A site that combines a helix, extended strands and a charged loop poses a mixed chemical problem: a binder must cover nonpolar side chains while providing partners for the polar groups it takes out of water. The target here, a DUF541 domain-containing protein from Actinomycetes, presented such a site to an 84-residue helical minibinder.

Target sequence: MRTVTVTGSGISHVAPDVAVLRVVAVQRGEGVAQAYEAMSASAASLVEIAVRHTDPSRISSTGVSVFPTHDHEGARSGYEARHSYAIMCDDLAVAGDLLTDLAQKIGDALGVDSVGLEVTDGASAAAEAREAAFSDARERAMSLARMAGLGLGQVESIVETTAQGDSIPRVASKLAMSRDAVGLEPGETAVSCSVTVVWTLN

Starting binder sequence: SNGSPGDRREAARLERLIAKIQRKERKLMVQLNQFIARYQASGGAITRAQLEAYLAANDKKMDKLYAKYEKYYRQWKAVKRRMQ

The predicted pose of the binder on its target:
Amino acid sequence: MRTVTVTGSGISHVAPDVAVLRVVAVQRGEGVAQAYEAMSASAASLVEIAVRHTDPSRISSTGVSVFPTHDHEGARSGYEARHSYAIMCDDLAVAGDLLTDLAQKIGDALGVDSVGLEVTDGASAAAEAREAAFSDARERAMSLARMAGLGLGQVESIVETTAQGDSIPRVASKLAMSRDAVGLEPGETAVSCSVTVVWTLN
Amino acid sequence: SNGSPGDRREAARLERLIAKIQRKERKLMVQLNQFIARYQASGGAITRAQLEAYLAANDKKMDKLYAKYEKYYRQWKAVKRRMQ
């Protein structure tokens, strides 16, 4: 049996497809119960406001915690309770409108951890990289078959070697606090794939 | 004055007592946050009333620790002043 073995490589670039607002409802109280209750009320308000800007399924609780607070003399001054959320928005404009609405209505009870763009469709990018890798392998195999005076036959085997690499670091703009435009090339996530394919030769 | 050997021993003893109280406080806060996480993940199996009871009991324990901390901290400050 005559065969050819090749390794093809493919890469796909995908732009972010969602804006994520990471915020927290923060409240303090003299006791844990008081802090927790106040935080729960602010968190309910946060969610109520957020559903006006995005679908409820895109609002995720990411953590709840309570810890003591101290004055500058080291004495316990109370407790702080936090309820963290990740809120997916269609774009930065929606996220900005939501942030403005939250700041206006919740005020001091609002903490902001980040506003940024993220990729949620990594599976689509991986599929594109895989397709590119297979196409590359086939082109290489056809070229080798032609040099040998033979035709490319049926696929004998396929081995995929890692479709999940680290993203190429994207340069995230510091959009939340800056009004200066910096370079507009949005960061893209690179996804790579390699496949090793064996074809029979005719 | 720089304080007596007795003052130094008393300060060291009080520092150990304060450190013990601080360790107990951290342990209670860890346990509290673990319970809160269980409540959030429970889908209603842990009731609001159970959460409120836990928070109230935790507050009582914290108040006792704070009272001991204040007592030893005041004693420690008095010893440190004598040592200046």
């Amino acid at each position: 049996m005559r065969t050819v073995t090749v390794t093809g490589s493919g890469i796909s670039h995908v732009a972010p497809d969602v804006a994520v607002l990471r915020v927290v409802a923060v409240q303090r109280g003299e006791g844990v119960a008081q802090a927790y209750e106040a935080m729960s009320a602010s968190a309910a308000s946060l969610v109520e406001i957020a559903v006006r800007h995005t679908d409820p399924s895109r609002i995720s609780s990411t953590g709840v915690s309570v810890f003591p607070t101290h004055d500058h003399e080291g004495a316990r001054s109370g407790y702080e309770a936090r309820h963290s959320y990740a809120i997916m928005c269609d774009d930065l404009a929606v996220a900005g409108d939501l942030l403005t609405d939250l700041a206006q209505k919740i005020g001091d009870a609002l903490g902001v951890d980040s506003v940024g763009l993220e990729v949620t469709d990594g599976a689509s990018a991986a599929a594109e990289a895989r397709e590119a890798a297979f196409s590359d392998a086939r082109e290489r195999a056809m070229s080798l078959a032609r040099m040998a005076g033979l035709g490319l036959g049926q696929v004998e085997s396929i081995v995929e070697t890692t479709a999940q690499g680290d993203s190429i670091p994207r340069v995230a703009s510091k959009l939340a606090m800056s009004r200066d435009a910096v370079g507009l090339e949005p960061g893209e996530t690179a996804v790579s794939c390699s496949v090793t394919v064996v074809w029979t030769l005719n | 004055s720089n304080g007596s050997p007795g003052d130094r021993r008393e300060a060291a003893r009080l520092e150990r007592l304060i450190a013990k109280i601080q360790r107990k406080e951290r342990k209670l806060m860890v346990q509290l946050n673990q319970f809160i996480a269980r409540y959030q993940a429970s889908g209603g199996a842990i009731t609001r009333a159970q959460l409120e009871a836990y928070l109230a009991a935790n507050d009582k324990k914290m108040d006792k620790l704070y009272a001991k901390y204040e007592k030893y901290y005041r004693q420690w400050k008095a010893v440190k002043r004598r040592m200046q």

All structures and binding outcomes described here were predicted by computer, and none was measured.

The first step was Asp59Glu, in the binder's second helix. The aspartate lay against target Gly31 and Val32 and hydrogen-bonded to the backbone of Val32 and Ala33. The mutation was predicted to destabilize the complex severely and was set aside. No reliable binding geometry emerged. Since the charge was unchanged, the extra methylene probably pushed the carboxylate out of a close fit.

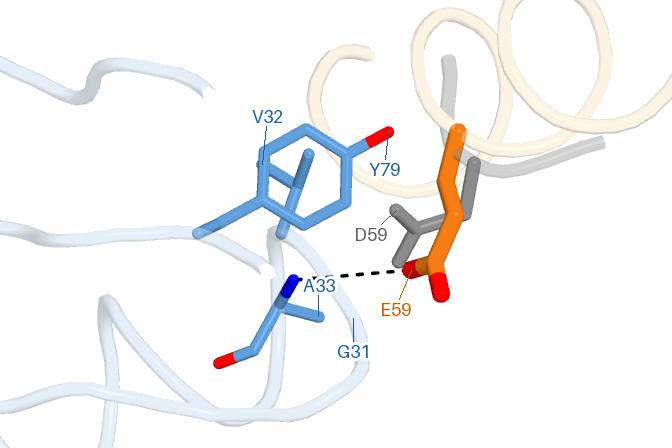
Binder Asp59Glu, with the old side chain gray, the new one orange, and target Gly31, Val32, Ala33 and Tyr79 blue. Throughout, dashed lines are the polar contacts of just the one model drawn; the discussion ignores those that don't recur across predictions.

Leu55Phe changed a binder residue one turn away that rested on Ala33 and Tyr36 of the target helix. The modelled interaction got much stronger, making this the best design so far. Phenylalanine kept those neighbours and also reached target Val32, suggesting that its larger ring filled the nonpolar patch better. Elsewhere, binder Tyr66 and Tyr69 gained hydrogen bonds to the target, although Asp59 lost contact with target Gly31 and Val32.

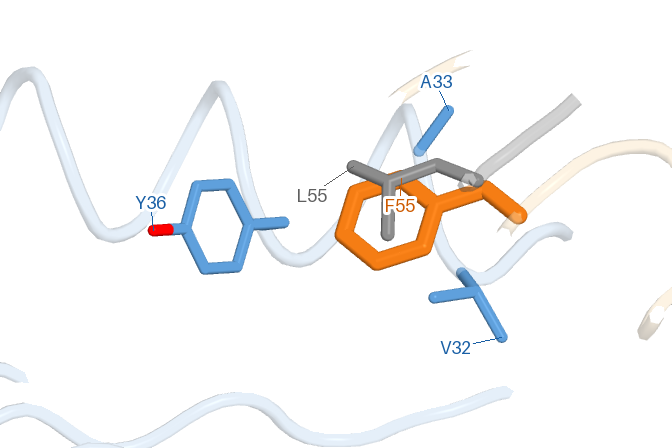
Binder Leu55Phe beside target Val32, Ala33 and Tyr36.

With Phe55 in place, the next step combined Met29Leu and Asp63Trp. The methionine, in the first helix, touched target Val66, Phe67, Pro68 and Tyr79, while the aspartate formed a salt bridge with target Arg76. This variant was predicted to bind far more weakly and was dropped. It could not be placed with confidence. Trading a salt bridge for a bulky indole was a plausible cause, but the branched leucine may have contributed.

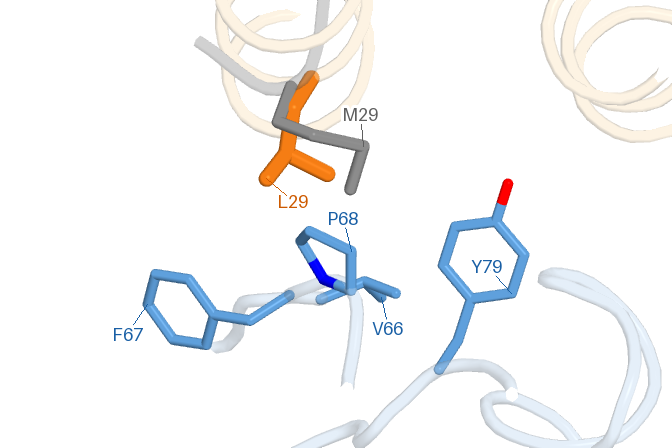
Binder Met29Leu with target Val66, Phe67, Pro68 and Tyr79.

Met29Thr replaced the same methionine on the target strands, together with Tyr66Asn, whose tyrosine hydrogen-bonded to target His70 and touched Arg76. The pair was expected to enhance affinity and joined Phe55 in the best design so far. Threonine retained only target Phe67 and Pro68, while asparagine hydrogen-bonded to the backbone of target Arg76. Binder Asp59 also recovered its bond to the target's Val32 backbone. These polar contacts may have outweighed the lost packing, though neither mutation could be credited alone.

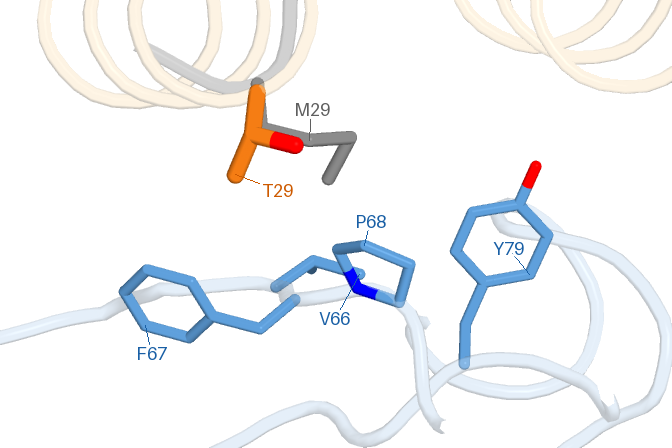
Binder Met29Thr with target Val66, Phe67, Pro68 and Tyr79.

Asp59Pro and Tyr69Met came next. The aspartate now hydrogen-bonded to target Tyr79 as well as Val32, and the tyrosine lay along target Gly74 and Ala75, bonding to the Glu73 backbone. The result was expected to be a much weaker binder and was not kept. No dependable arrangement was found. Proline cannot replace the carboxylate's bonds and tends to distort helices, although losing the tyrosine may also have mattered.

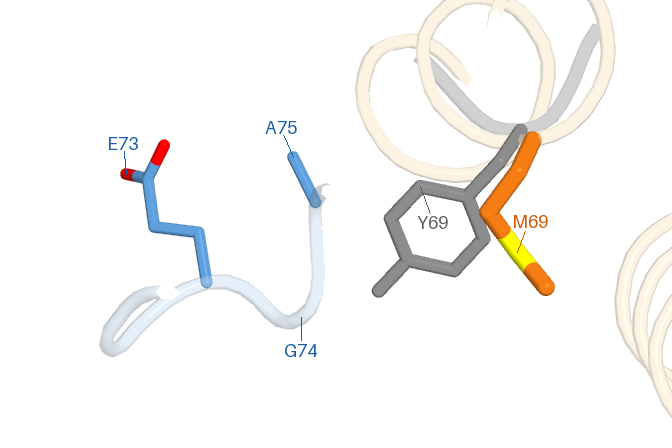
Binder Tyr69Met, overlaid on the earlier design's pose, with target Glu73, Gly74 and Ala75.

Tyr39Leu and Leu51Ile altered the binder around target Tyr36, which the tyrosine only grazed and the leucine pressed against. Predicted affinity stayed about the same, and the best design so far was retained. The new Leu39 met the target ring while Ile51 lost steady contact, so one change may have offset the other.

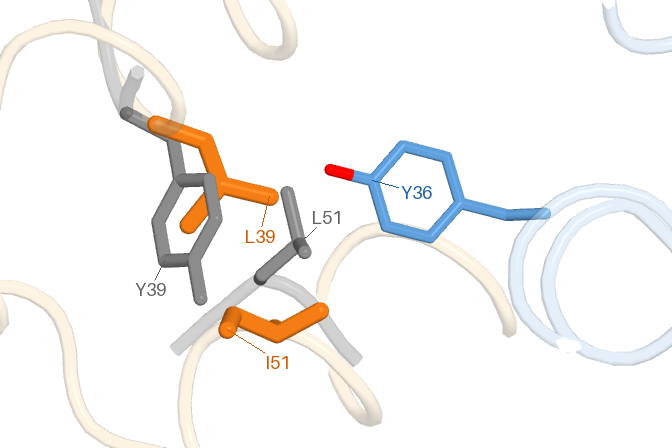
Binder Tyr39Leu and Leu51Ile around target Tyr36.

The following step paired Asn33Ile with Tyr73Asn. The asparagine touched Ser65 on a target strand and hydrogen-bonded to the backbone of its neighbour Val66; the tyrosine rested on target Glu73. The modelled interaction got far weaker, and both mutations were discarded. The binder's position became uncertain. An isoleucine side chain cannot hydrogen-bond, so it may have left the strand's backbone without a partner.

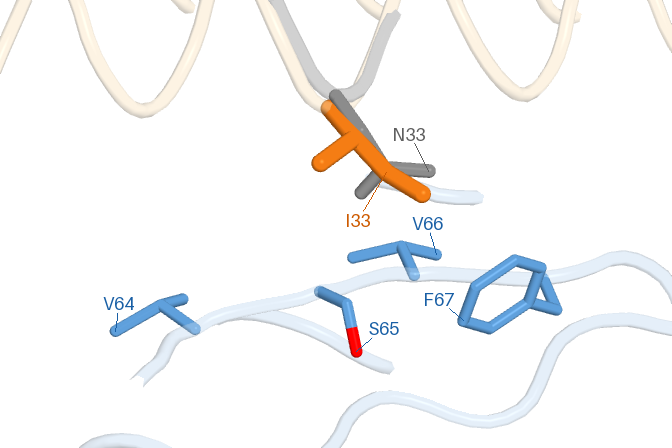
Binder Asn33Ile, superimposed on the earlier pose, with target Val64, Ser65, Val66 and Phe67.

Glu70Tyr and Lys77Thr both faced the target loop, where the glutamate touched Ala75 and the lysine formed a salt bridge with Glu73. The predicted stability of the complex hardly changed, and neither was adopted. Tyrosine still touched target Ala75, whereas threonine made no lasting contact. The lost salt bridge was perhaps worth little, as is common for ion pairs exposed to water.

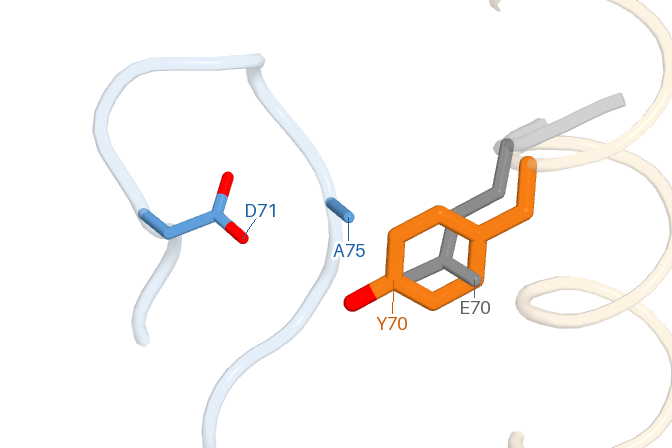
Binder Glu70Tyr near target Asp71 and Ala75.

Asn33Leu and Asp63Tyr replaced the side chains that bonded to the target's Val66 backbone and paired with its Arg76, respectively. Together they were expected to reduce affinity sharply and were rejected. No trustworthy complex remained to inspect. Leucine resembles asparagine in size, which pointed to lost polar chemistry, but either position could have been responsible.

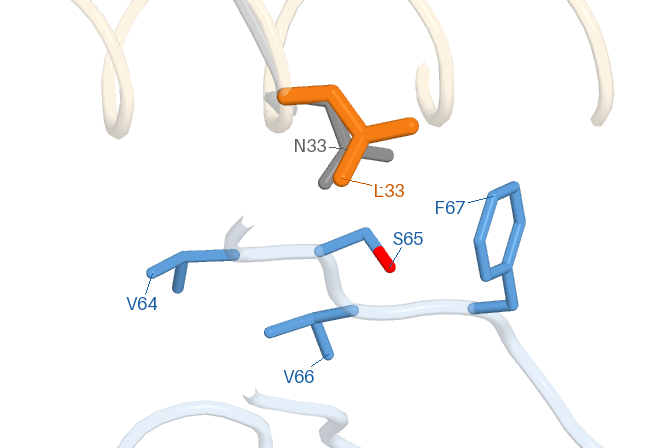
Binder Asn33Leu, placed on the earlier pose, beside target Val64 through Phe67.

Ser1Gly changed a terminal residue with no steady target contact, and the accompanying Asn66Asp changed the amide bonded to the backbone of target Arg76. The variant was predicted to bind about as tightly as the best design so far, which stayed in place. Glycine remained unengaged, and aspartate exchanged the backbone bond for a salt bridge with the same arginine, apparently an even trade.

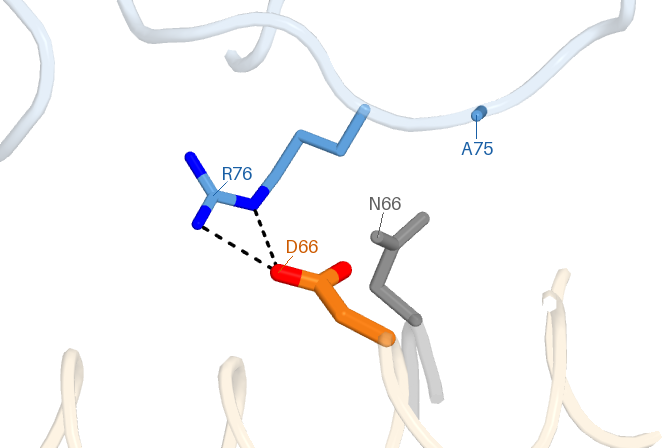
Binder Asn66Asp with target Ala75 and Arg76.

Glu70Arg reversed the charge of the binder residue touching target Ala75. The modelled interaction was essentially unchanged, so glutamate stayed. Arginine preserved that contact and added a salt bridge to target Asp71. The cost of desolvating and ordering a flexible side chain may have cancelled the attraction.

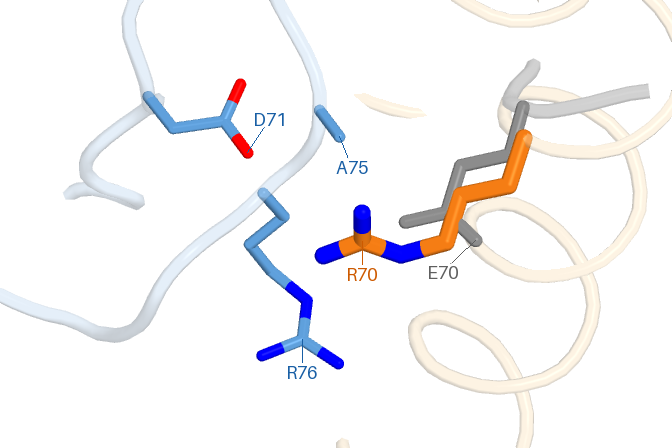
Binder Glu70Arg among target Asp71, Ala75 and Arg76.

Asn33Lys and Asp59Leu acted on both binder helices, at residues that hydrogen-bonded to the target backbone at Val66 and Val32, respectively. This step was predicted to destabilize the complex greatly and was not carried forward. It gave no well-defined binding mode. Lysine was probably too long to reproduce the asparagine's bond, and leucine offered no polar group.

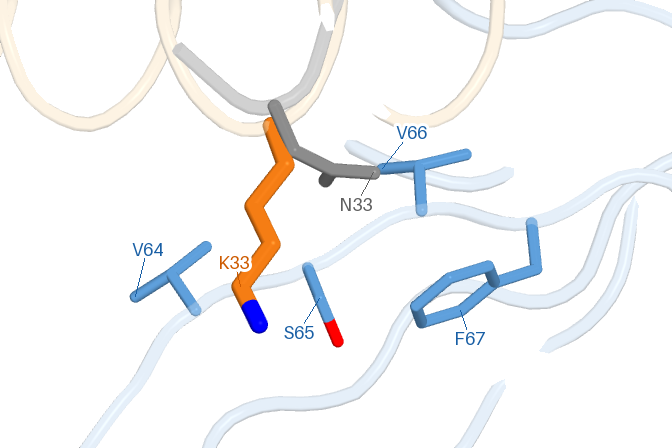
Binder Asn33Lys, overlaid on the earlier pose, with target Val64 through Phe67.

Asn33Ala, again with Asp59Leu, replaced the same backbone-binding side chains. Much weaker binding was predicted, leaving the best design so far unchanged. Placement was again unreliable. Because alanine is small, crowding by lysine was unlikely to be the whole explanation for the previous result; the missing hydrogen bonds, or Leu59 alone, could account for both.

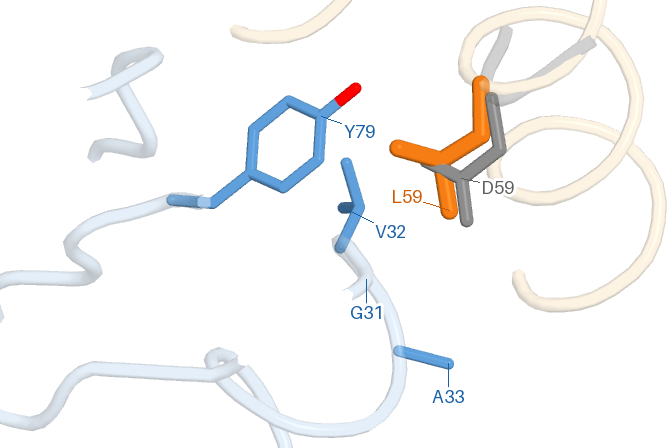
Binder Asp59Leu, superimposed on the earlier pose, with target Gly31, Val32, Ala33 and Tyr79.

Tyr69Val and Tyr73Lys returned to the target loop. The first tyrosine covered target Gly74 and Ala75 and bonded to the Glu73 backbone, while the second leaned on that glutamate. The pair was expected to reduce affinity, so the tyrosines were kept. Valine had no steady contact, although lysine made its own bond to the backbone of target Glu73. That bond seemingly could not repay the lost aromatic packing.

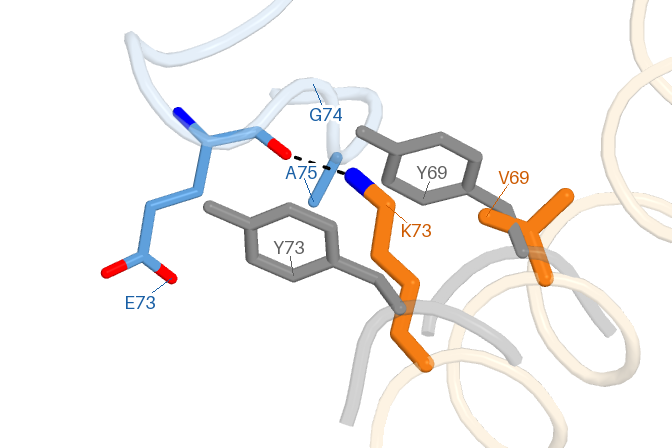
Binder Tyr69Val and Tyr73Lys along target Glu73, Gly74 and Ala75.

Glu70Trp put an indole where the glutamate had touched target Ala75. Expected affinity was little altered, and the mutation was not retained. Tryptophan touched target Glu73 as well as Ala75, but this binder position appeared indifferent to the side chains tried.

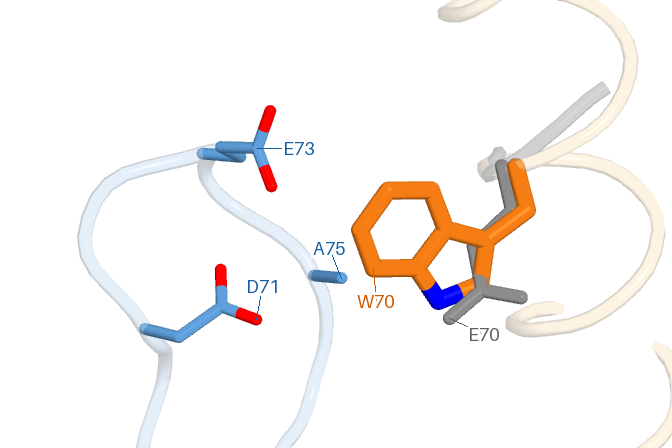
Binder Glu70Trp near target Asp71, Glu73 and Ala75.

The best design overall carried Met29Thr, Leu55Phe and Tyr66Asn. It had a confidently modelled interface and was predicted to bind far more tightly than the start.

Final binder sequence: SNGSPGDRREAARLERLIAKIQRKERKLTVQLNQFIARYQASGGAITRAQLEAYFAANDKKMDKLNAKYEKYYRQWKAVKRRMQ

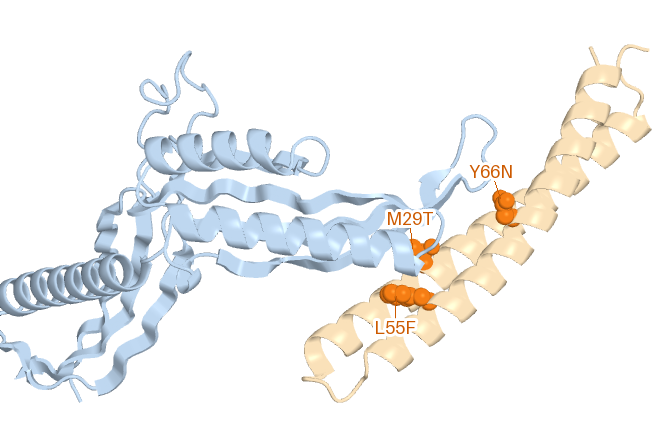
The whole final complex, with the target pale blue, the binder pale orange, and binder Thr29, Phe55 and Asn66 as orange spheres.

The predictions favored a nonpolar core, with binder Leu32, Ile36, Leu51 and Phe55 covering target Val32, Ala33, Tyr36, Val64 and Val66. Phenylalanine at binder position 55 gave the clearest single gain. Around this core they favored short polar side chains that reached the target backbone: binder Asp59, where even glutamate was poorly tolerated, and probably Asn33, which was only ever changed alongside another residue. Binder Thr29 and Asn66 were favored as a pair, with aspartate a comparable choice at 66.

Along the target loop, the predictions supported keeping binder Tyr69 and Tyr73 and, less certainly, the salt bridge from Asp63 to target Arg76. Extra bulk or reversed charge at binder position 70 brought no predicted benefit. The changes to avoid were lengthening Asp59, stripping the aromatic rings from the binder's loop-facing surface, and combinations that removed the short polar groups at binder positions 33, 59 or 63.